Antibody Fv designs against a Bacteroidota HTH LuxR-type domain

Target, an HTH LuxR-type domain-containing protein (possibly one domain of it): MNREKDVVPSIMGIDTQDIKMIELIAEGRTYSEISEELKVKPSKVETLRKLLISKTRTRNTASLVSFAYRYGLLKV

Starting Fv: VH: QVQLVQSGAEVKKPGASVKLSCKASGYTFTSASMHWVRQAPGQSLEWLGWILILNGNTQYSQKFQDRVTITRDTSARTSYMELSSLRSGDTAVYFCARFSLNPLLLPLDYWGKGTLVTVSS VL: DIQMTQSPDSLAVSLGERATINCKSSQSLLYNDNGDSLLAWYQQKPGQPPKVLIYWGSTRASGVPDRFSASGSGTDFTLTISSLQAADVAVYYCHQSHQPRHTFGQGTKVEIK

The predicted pose of the binder on its target:
């Protein structure tokens, strides 16, 4: 009966909130808009972004978005 | 203790479709993608496509994109691969394999035993 | 799509001798500026599914003996078996995950001479 554990990291510490943040970044949303949508402090948005770059071994925000499309986390 | 259990062998006539299943256990099903790979007797491995279990997004081989459909049922922890318009050249063993999206790994790390599909007239 | 070409197609090596398998990609497989390449090697014995040996171009998977090593970056990759054993008779495949559409090399059959 454990169809979904959205609060548990779903891909090696990249949970559904992280995927939503990558989606908002790809849509061109500002950090303030991301902060509001995810209901986290603006300083937390920067922290989460840096962690995602580290987790994915990507170089920056642009390559993080590329990673997401490469492996299907986002779809055009 | 990761296991991928595949459905049994199939015999089909040309023009038919086949739908194979791959049931996963021993890991969080939504944490990875499932790939389908085939191998005709005595031939090389041939990649068919993947599905990201979390969201259902797929990518298909250019050669097979018009005939292959990969799906999943998250509650059943099962991925399916359907190949339509079968021809004798589709006779092969069809494998499912887990692709870990952990950036420290990124290989096809666990494979099912394969399902033989025979297409004969 | 990225073409993966292995050489040779088959290889006969005496027990205890070195086996060398090459894989060349039509495009760079570099993931980042650190030299990481999205290239893996698999071993397949008759009647069995493939088993991963190497990923990230040169990282040995858990439980794989250290006689297996791999090198290369970008487009040119090598798998080496330093001292061939009977258990190493198999077909070896390289595999790229650099593009959304994956590809395998055609395989290299390794036999005992």
């Amino acid at each position: 009966m454990n169809r979904e554990k959205d609060v548990v990291p779903s891909i090696m510490g990249i949970d559904t909130q992280d995927i939503k943040m990558i989606e908002l970044i790809a849509e061109g949303r500002t950090y303030s808009e991301i902060s509001e949508e995810l209901k986290v402090k603006p300083s937390k948005v920067e922290t989460l972004r840096k962690l995602l770059i580290s987790k994915t071994r990507t170089r920056n925000t642009a390559s993080l978005v590329s990673f997401a499309y490469r492996y299907g986390l986002l779809k055009v | 203790q990761v296991q991928l259990v595949q459905s049994g062998a199939e015999v089909k006539k040309p023009g038919a479709s086949v739908k194979l299943s791959c049931k996963a256990s021993g890991y969080t099903f939504t944490s990875a993608s499932m790939h389908w790979v085939r191998q005709a007797p005595g031939q090389s491995l041939e990649w068919l496509g993947w599905i990201l279990i979390l969201n259902g997004n797929t990518q298909y081989s250019q050669k097979f994109q018009d005939r292959v459909t990969i799906t999943r049922d998250t509650s059943a922890r099962t991925s399916y691969m359907e190949l339509s318009s079968l021809r004798s050249g589709d006779t092969a063993v069809y494998f499912c394999a887990r692709f870990s999206l952990n950036p420290l790994l990124l290989p096809l790390d666990y494979w099912g035993k394969g399902t033989l599909v025979t297409v004969s007239s | 799509d990225i073409q993966m070409t292995q050489s040779p197609d088959s290889l006969a090596v005496s027990l205890g001798e070195r086996a060398t398998i090459n894989c060349k990609s039509s495009q760079s497989l570099l993931y980042n500026d650190n030299g990481d390449s999205l290239l893996a090697w698999y071993q397949q014995k008759p009647g069995q599914p493939p088993k991963v040996l190497i990923y990230w171009g040169s990282t040995r998977a858990s439980g794989v003996p250290d006689r297996f090593s791999a090198s290369g970056s970008g487009t040119d990759f090598t798998l080496t078996i330093s001292s061939l054993q009977a258990a190493d008779v198999a077909v070896y495949y390289c595999h790229q995950s650099h593009q959304p559409r994956h590809t395998f090399g055609q395989g290299t059959k390794v036999e005992i001479k």

The site combines an N-terminal loop (Pro9 to Met12), a helix end and loop (Lys55 to Arg59), and the last helix with its tail (Phe67 to Lys75). Binder residues are labelled VH or VL and numbered sequentially along each chain; unlabelled residues are the target's. All structures and binding outcomes here come from a prediction model, and none is measured. Each design is made from and compared with the template, the best design so far, beginning with the starting Fv.

According to the prediction, VH N57Q with VL Y31S makes the binder much worse at holding the target. In the template, VH Asn57 hydrogen-bonds to the Gly72 backbone and rests against Lys75, while VL Tyr31 bonds to the Thr56 backbone and lies against Arg57 and Phe67. The model cannot place the variant reliably. A longer amide and a missing ring could each be responsible.

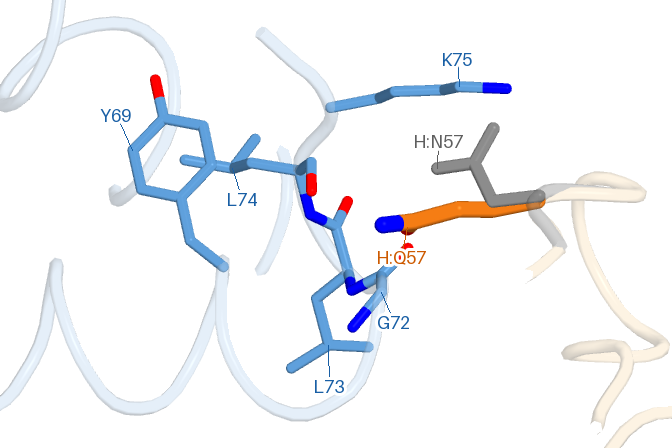
VH N57Q overlaid on the template's pose near Gly72 and Lys75, with the old side chain gray, the new one orange and target residues blue. Only one of the repeated predictions is pictured each time, with dashes for its possible hydrogen bonds; a bond that most other predictions lack is treated as absent in the text.

Under VH N55G and VH P103S, the predicted interface becomes far weaker. Glycine has no side chain to replace the bond from VH Asn55 to the Gly72 backbone. VH Pro103 sits against Thr56 and Arg57 and makes a backbone bond to Arg57, whereas the serine meets Ser10 in a shifted pose. VL Ser97 also loses its backbone bond to Tyr71. Both substitutions may make their loops too flexible.

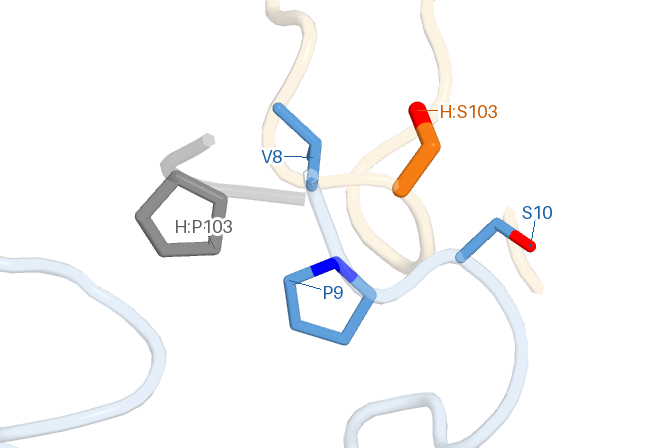
VH P103S near Val8, Pro9 and Ser10, with the old binder overlaid on the new pose.

Under VH S31E and VL L38Y, modelled binding is worse. VH position 31 only grazes Ser10 and Ile11 with either residue. VL Leu38 brushes Tyr71, while the tyrosine lies against both Arg70 and Tyr71 and hydrogen-bonds to Arg70. However, VL Tyr31 loses Phe67, so the added bulk may disturb a neighbour.

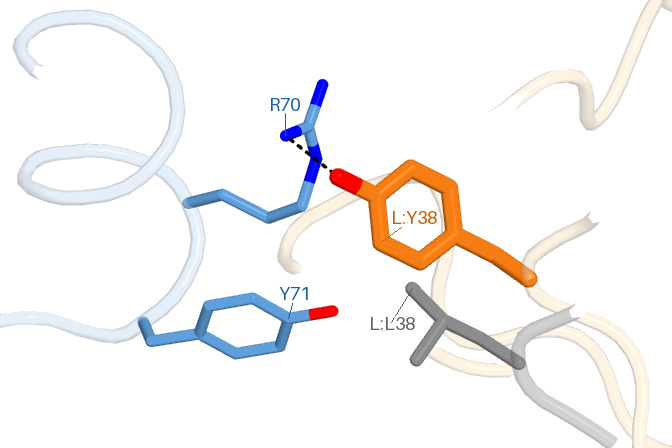
VL L38Y beside Arg70 and Tyr71.

The pairing of VH L104E and VL Y31M is predicted to hurt binding. VH Leu104 rests on Arg57, which the glutamate hardly reaches despite its opposite charge. VL Met31 keeps Arg57 and Phe67 and adds Thr58, but lacks the hydroxyl to bond with the Thr56 backbone. Arg57 also trades contact with VH Pro103 for contact with VL Asp36. The lost bond and poorer packing could both contribute.

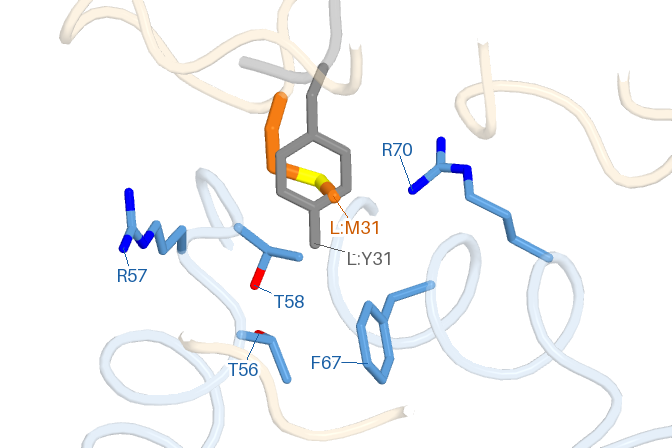
VL Y31M among Thr56, Arg57, Thr58 and Phe67.

The variant with VH L101F and VH L104F is expected to be better able to bind the target. VH Phe101 keeps the leucine's contacts with Ile11 and Tyr71 and extends to Met12. VH Phe104 stays against Arg57, where a flat ring can suit the arginine side chain. Fuller packing seems to outweigh the loss of the salt bridge between VL Asp36 and Arg57. Both changes enter the template.

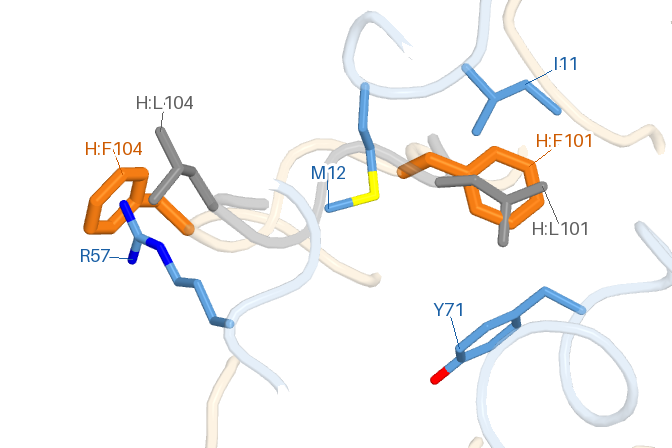
VH L101F and VH L104F with Ile11, Met12, Arg57 and Tyr71.

Changing VH L105I and VL Q99S together helps computed binding. VH Leu105 has no consistent contact, but isoleucine, which branches closer to the backbone, settles against Phe67 and Tyr71. VL position 99 makes no lasting contact before or after, and VH Thr30 gains Pro9. The new hydrophobic packing is a plausible cause, though the changes are not tested separately. Both are carried forward.

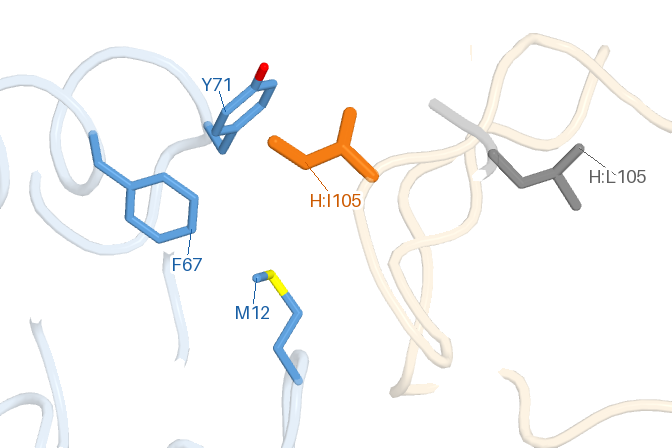
VH L105I near Met12, Phe67 and Tyr71, with the old binder overlaid on the new pose.

According to the prediction, VH N55H with VH F101V leaves the binder much worse at holding the target. The changes replace the asparagine that bonds to Gly72 and shrink the side chain that spans Ile11, Met12 and Tyr71. No trustworthy pose emerges, so the new contacts are unknown. Valine is probably too short for that span, and histidine may not reproduce the amide's geometry.

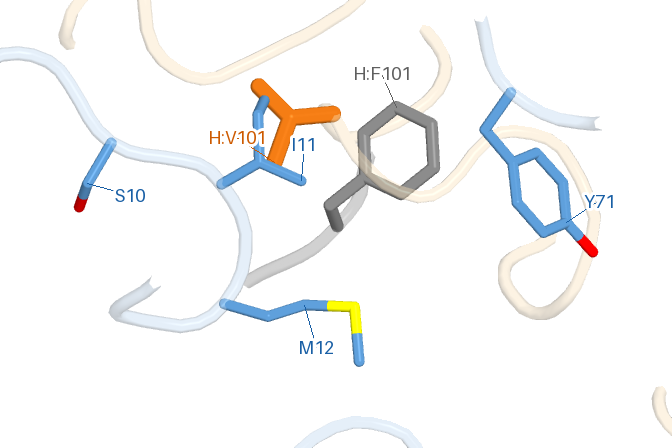
VH F101V overlaid on the template's pose near Ile11, Met12 and Tyr71.

Under VH F104Y and VL L38N, the modelled interface is about as strong as before. In the current template VH Phe104 lies against Met12, Thr56 and Arg57, while the tyrosine only skims Arg57. VL position 38 stays at the fringe of Arg70 and Tyr71. The contacts do not explain why the lost packing costs so little. The template is unchanged.

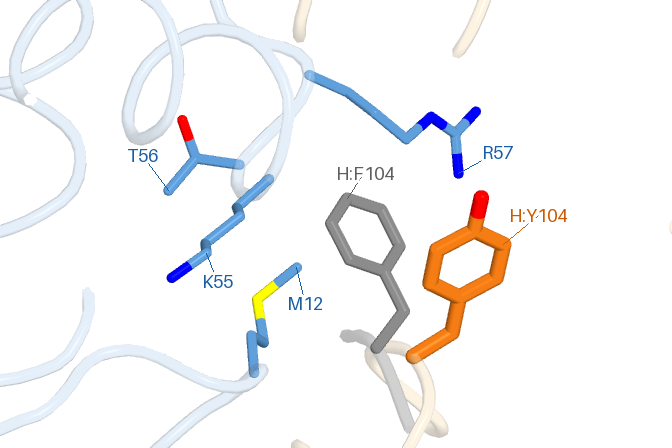
VH F104Y near Met12, Thr56 and Arg57.

Under VH F104L and VH I105L, which restore the starting residues, predicted binding is worse. VH Leu104 holds Met12 and Arg57 but gives up Thr56, and VH Leu105 holds Tyr71 but gives up Phe67. VL Tyr31 gains packing on Thr56, while VH Thr30 loses Pro9. All these side chains are hydrophobic, so shape appears to matter for at least one of the two positions.

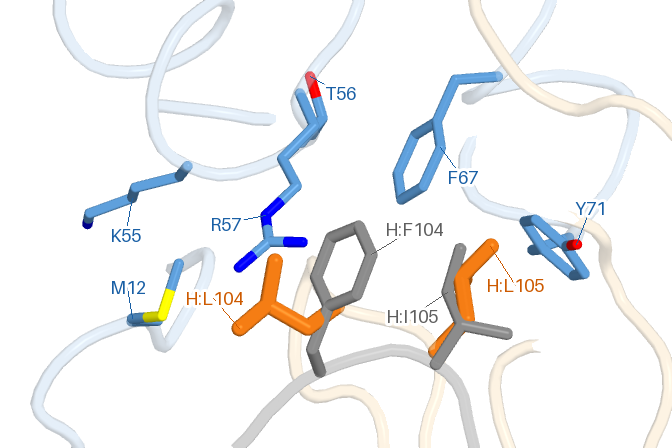
VH F104L and VH I105L with Met12, Thr56, Arg57, Phe67 and Tyr71.

The combination of VL W56L and VL P100D is computed to help binding. VL Trp56, which touches Arg57 in the starting Fv, has no stable contact in this template, and neither does the leucine. VL Pro100 only brushes Tyr69 and Arg70, whereas the aspartate sits against Arg70. Its charge may suit the arginine, although no salt bridge appears. Elsewhere, VH Thr58 gains a backbone bond to Lys75 and VL Tyr31 reaches Thr58. The pair joins the template.

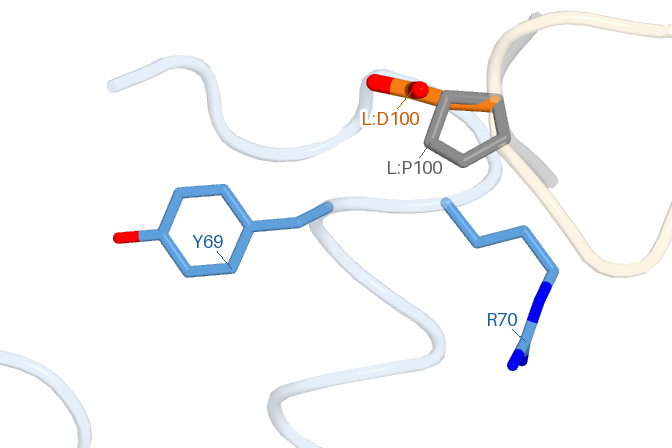
VL P100D beside Tyr69 and Arg70.

The variant with VH M34I and VH F104D is expected to be less able to bind the target. VH position 34 stays clear of the target. VH Asp104 forms a salt bridge with Arg57 in place of the ring's packing on Met12, Thr56 and Arg57. VH Phe101 also loses Met12, and VH Ile105 loses Tyr71. The charge pair apparently cannot make up for a looser hydrophobic cluster.

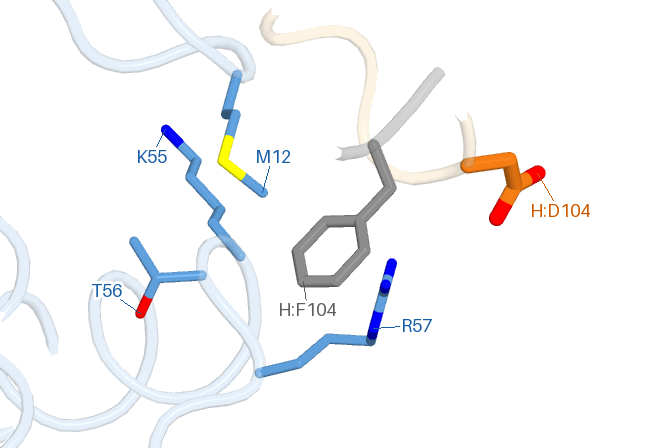
VH F104D near Met12, Thr56 and Arg57.

Changing VH F99I and VL D33H together badly hurts modelled binding. VH Phe99 rests on Tyr71 and VL Asp33 makes a salt bridge with Arg59, and neither replacement keeps a hold on the target. Nearby, VL Tyr31 loses Thr58 and VL Asn32 loses its bond to the Arg57 backbone. The missing ring, the missing charge or both may account for the drop.

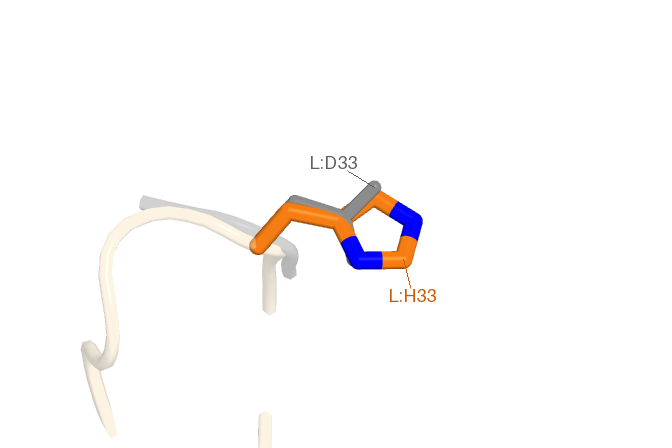
VL D33H, with the old binder overlaid on the new pose and no target residue close enough to draw.

According to the prediction, VH T30V with VL L38M makes the binder worse at holding the target. VH Val30 turns a glancing contact with Pro9 into packing. VL Leu38 lies against Arg70 in this template, but methionine merely grazes Tyr71. VL Ser97 regains a backbone bond to Tyr71, while VH Phe104 loses Thr56 and VL Tyr31 loses Thr58. The losses around Arg70 and the Thr56 loop seem to count for more than the gains.

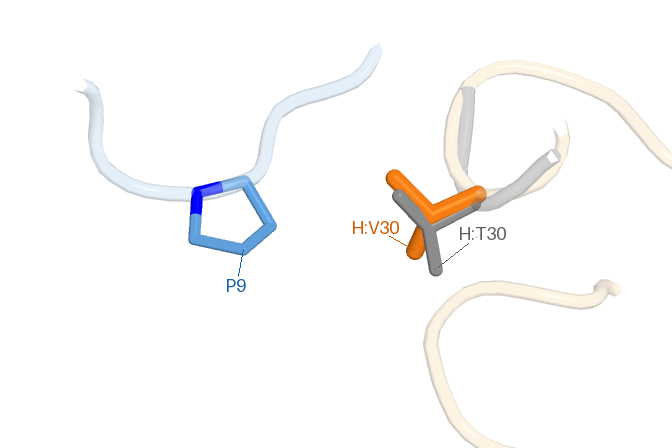
VH T30V beside Pro9.

Under VH F101R and VL D100G, the computed interface becomes far weaker. VH Arg101 abandons Ile11, Met12 and Tyr71 for Ile14, touching it and bonding to its backbone. VL Gly100 hardly meets Arg70. The pose moves, bringing in Val8 and Ile19 but parting VH Leu52 from Ile11, VH Leu54 from Pro9 and VH Ile105 from Tyr71. A charged side chain probably suits the phenylalanine's hydrophobic seat poorly.

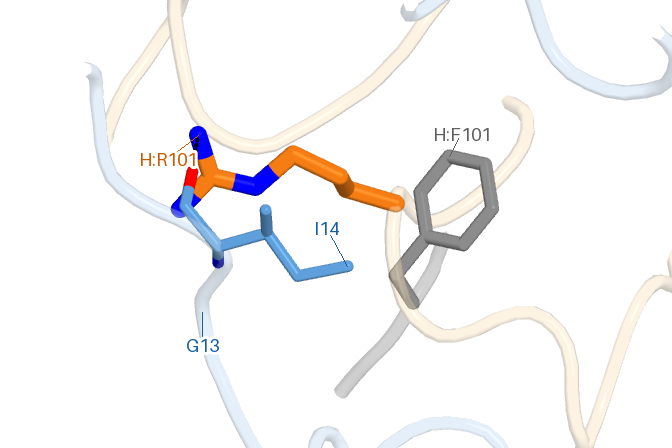
VH F101R near Gly13 and Ile14, with the old binder overlaid on the new pose.

Under VH L52Q and VL S97V, predicted binding is much worse. VH Gln52 keeps the leucine's contacts with Gly72 and Leu73 and bonds to the Tyr71 backbone, but loses Ile11. VL position 97 goes from skimming Arg70 and Tyr71 to a backbone bond with Tyr71, and VH Asn55 gains a bond to the Leu73 backbone. The contacts explain the size of the drop poorly, though burying an amide among nonpolar groups may be costly.

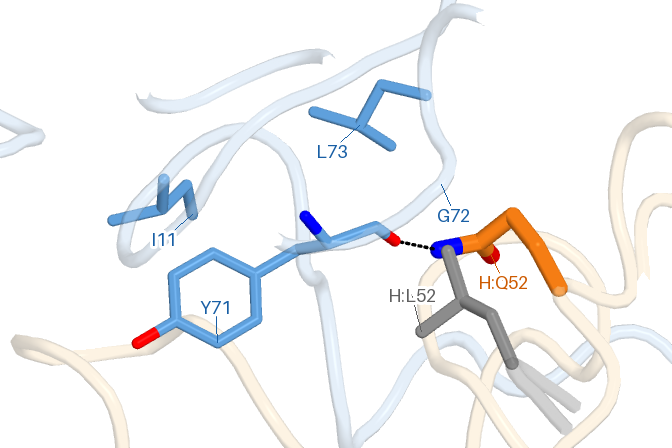
VH L52Q among Ile11, Tyr71, Gly72 and Leu73.

The pairing of VH S31F and VH N57H is expected to hurt binding severely. VH Ser31 lies at the edge of Ser10 and Ile11, and VH Asn57 bonds to Gly72 and touches Lys75. The model finds no dependable placement for the variant. The phenylalanine may crowd the N-terminal loop, or the histidine may break the backbone bond.

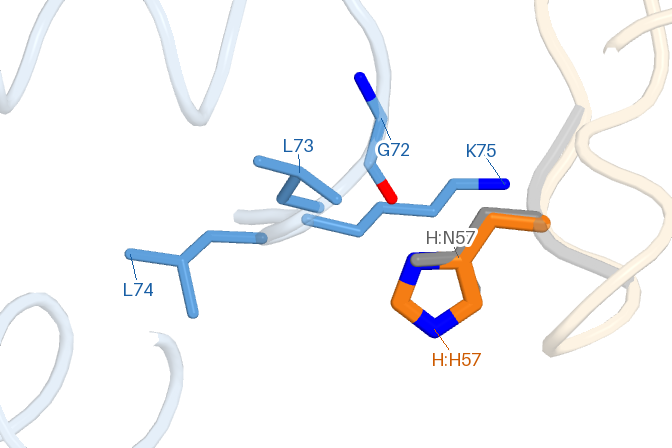
VH N57H overlaid on the template's pose near Gly72, Leu73 and Lys75.

The best design carries VH L101F, L104F and L105I with VL W56L, Q99S and P100D. It is predicted to bind far better than the starting Fv, and its interface is modelled with confidence.

Final Fv: VH: QVQLVQSGAEVKKPGASVKLSCKASGYTFTSASMHWVRQAPGQSLEWLGWILILNGNTQYSQKFQDRVTITRDTSARTSYMELSSLRSGDTAVYFCARFSFNPFILPLDYWGKGTLVTVSS VL: DIQMTQSPDSLAVSLGERATINCKSSQSLLYNDNGDSLLAWYQQKPGQPPKVLIYLGSTRASGVPDRFSASGSGTDFTLTISSLQAADVAVYYCHQSHSDRHTFGQGTKVEIK

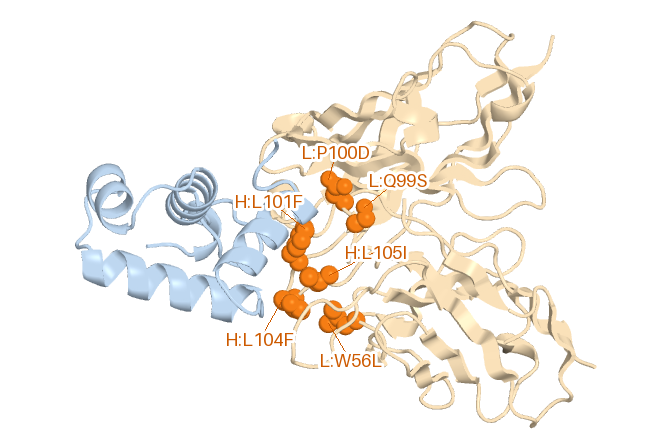
The final complex, with the target pale blue, the binder pale orange and side chains that differ from the start as orange spheres.

Because every design changes two positions, preferences for single residues are inferences. The predictions favor hydrophobic cover over Ile11, Met12, Phe67 and Tyr71, supplied by phenylalanine at VH 99 and 101, isoleucine at VH 105 and leucine at VH 52. Beside Arg57 they favor an aromatic ring at VH 104, with tyrosine apparently tolerated.

Around this core they favor keeping the polar contacts: asparagine at VH 55 and 57 for the Gly72 backbone, tyrosine at VL 31 for the Thr56 backbone, and aspartate at VL 33 for Arg59 and at VL 100 beside Arg70. They disfavor acids at VH 104, small or charged residues at VH 101, a polar residue at VH 52, and side chains longer than leucine at VL 38. Designs that gain a hydrogen bond or salt bridge while giving up core packing are predicted to bind worse.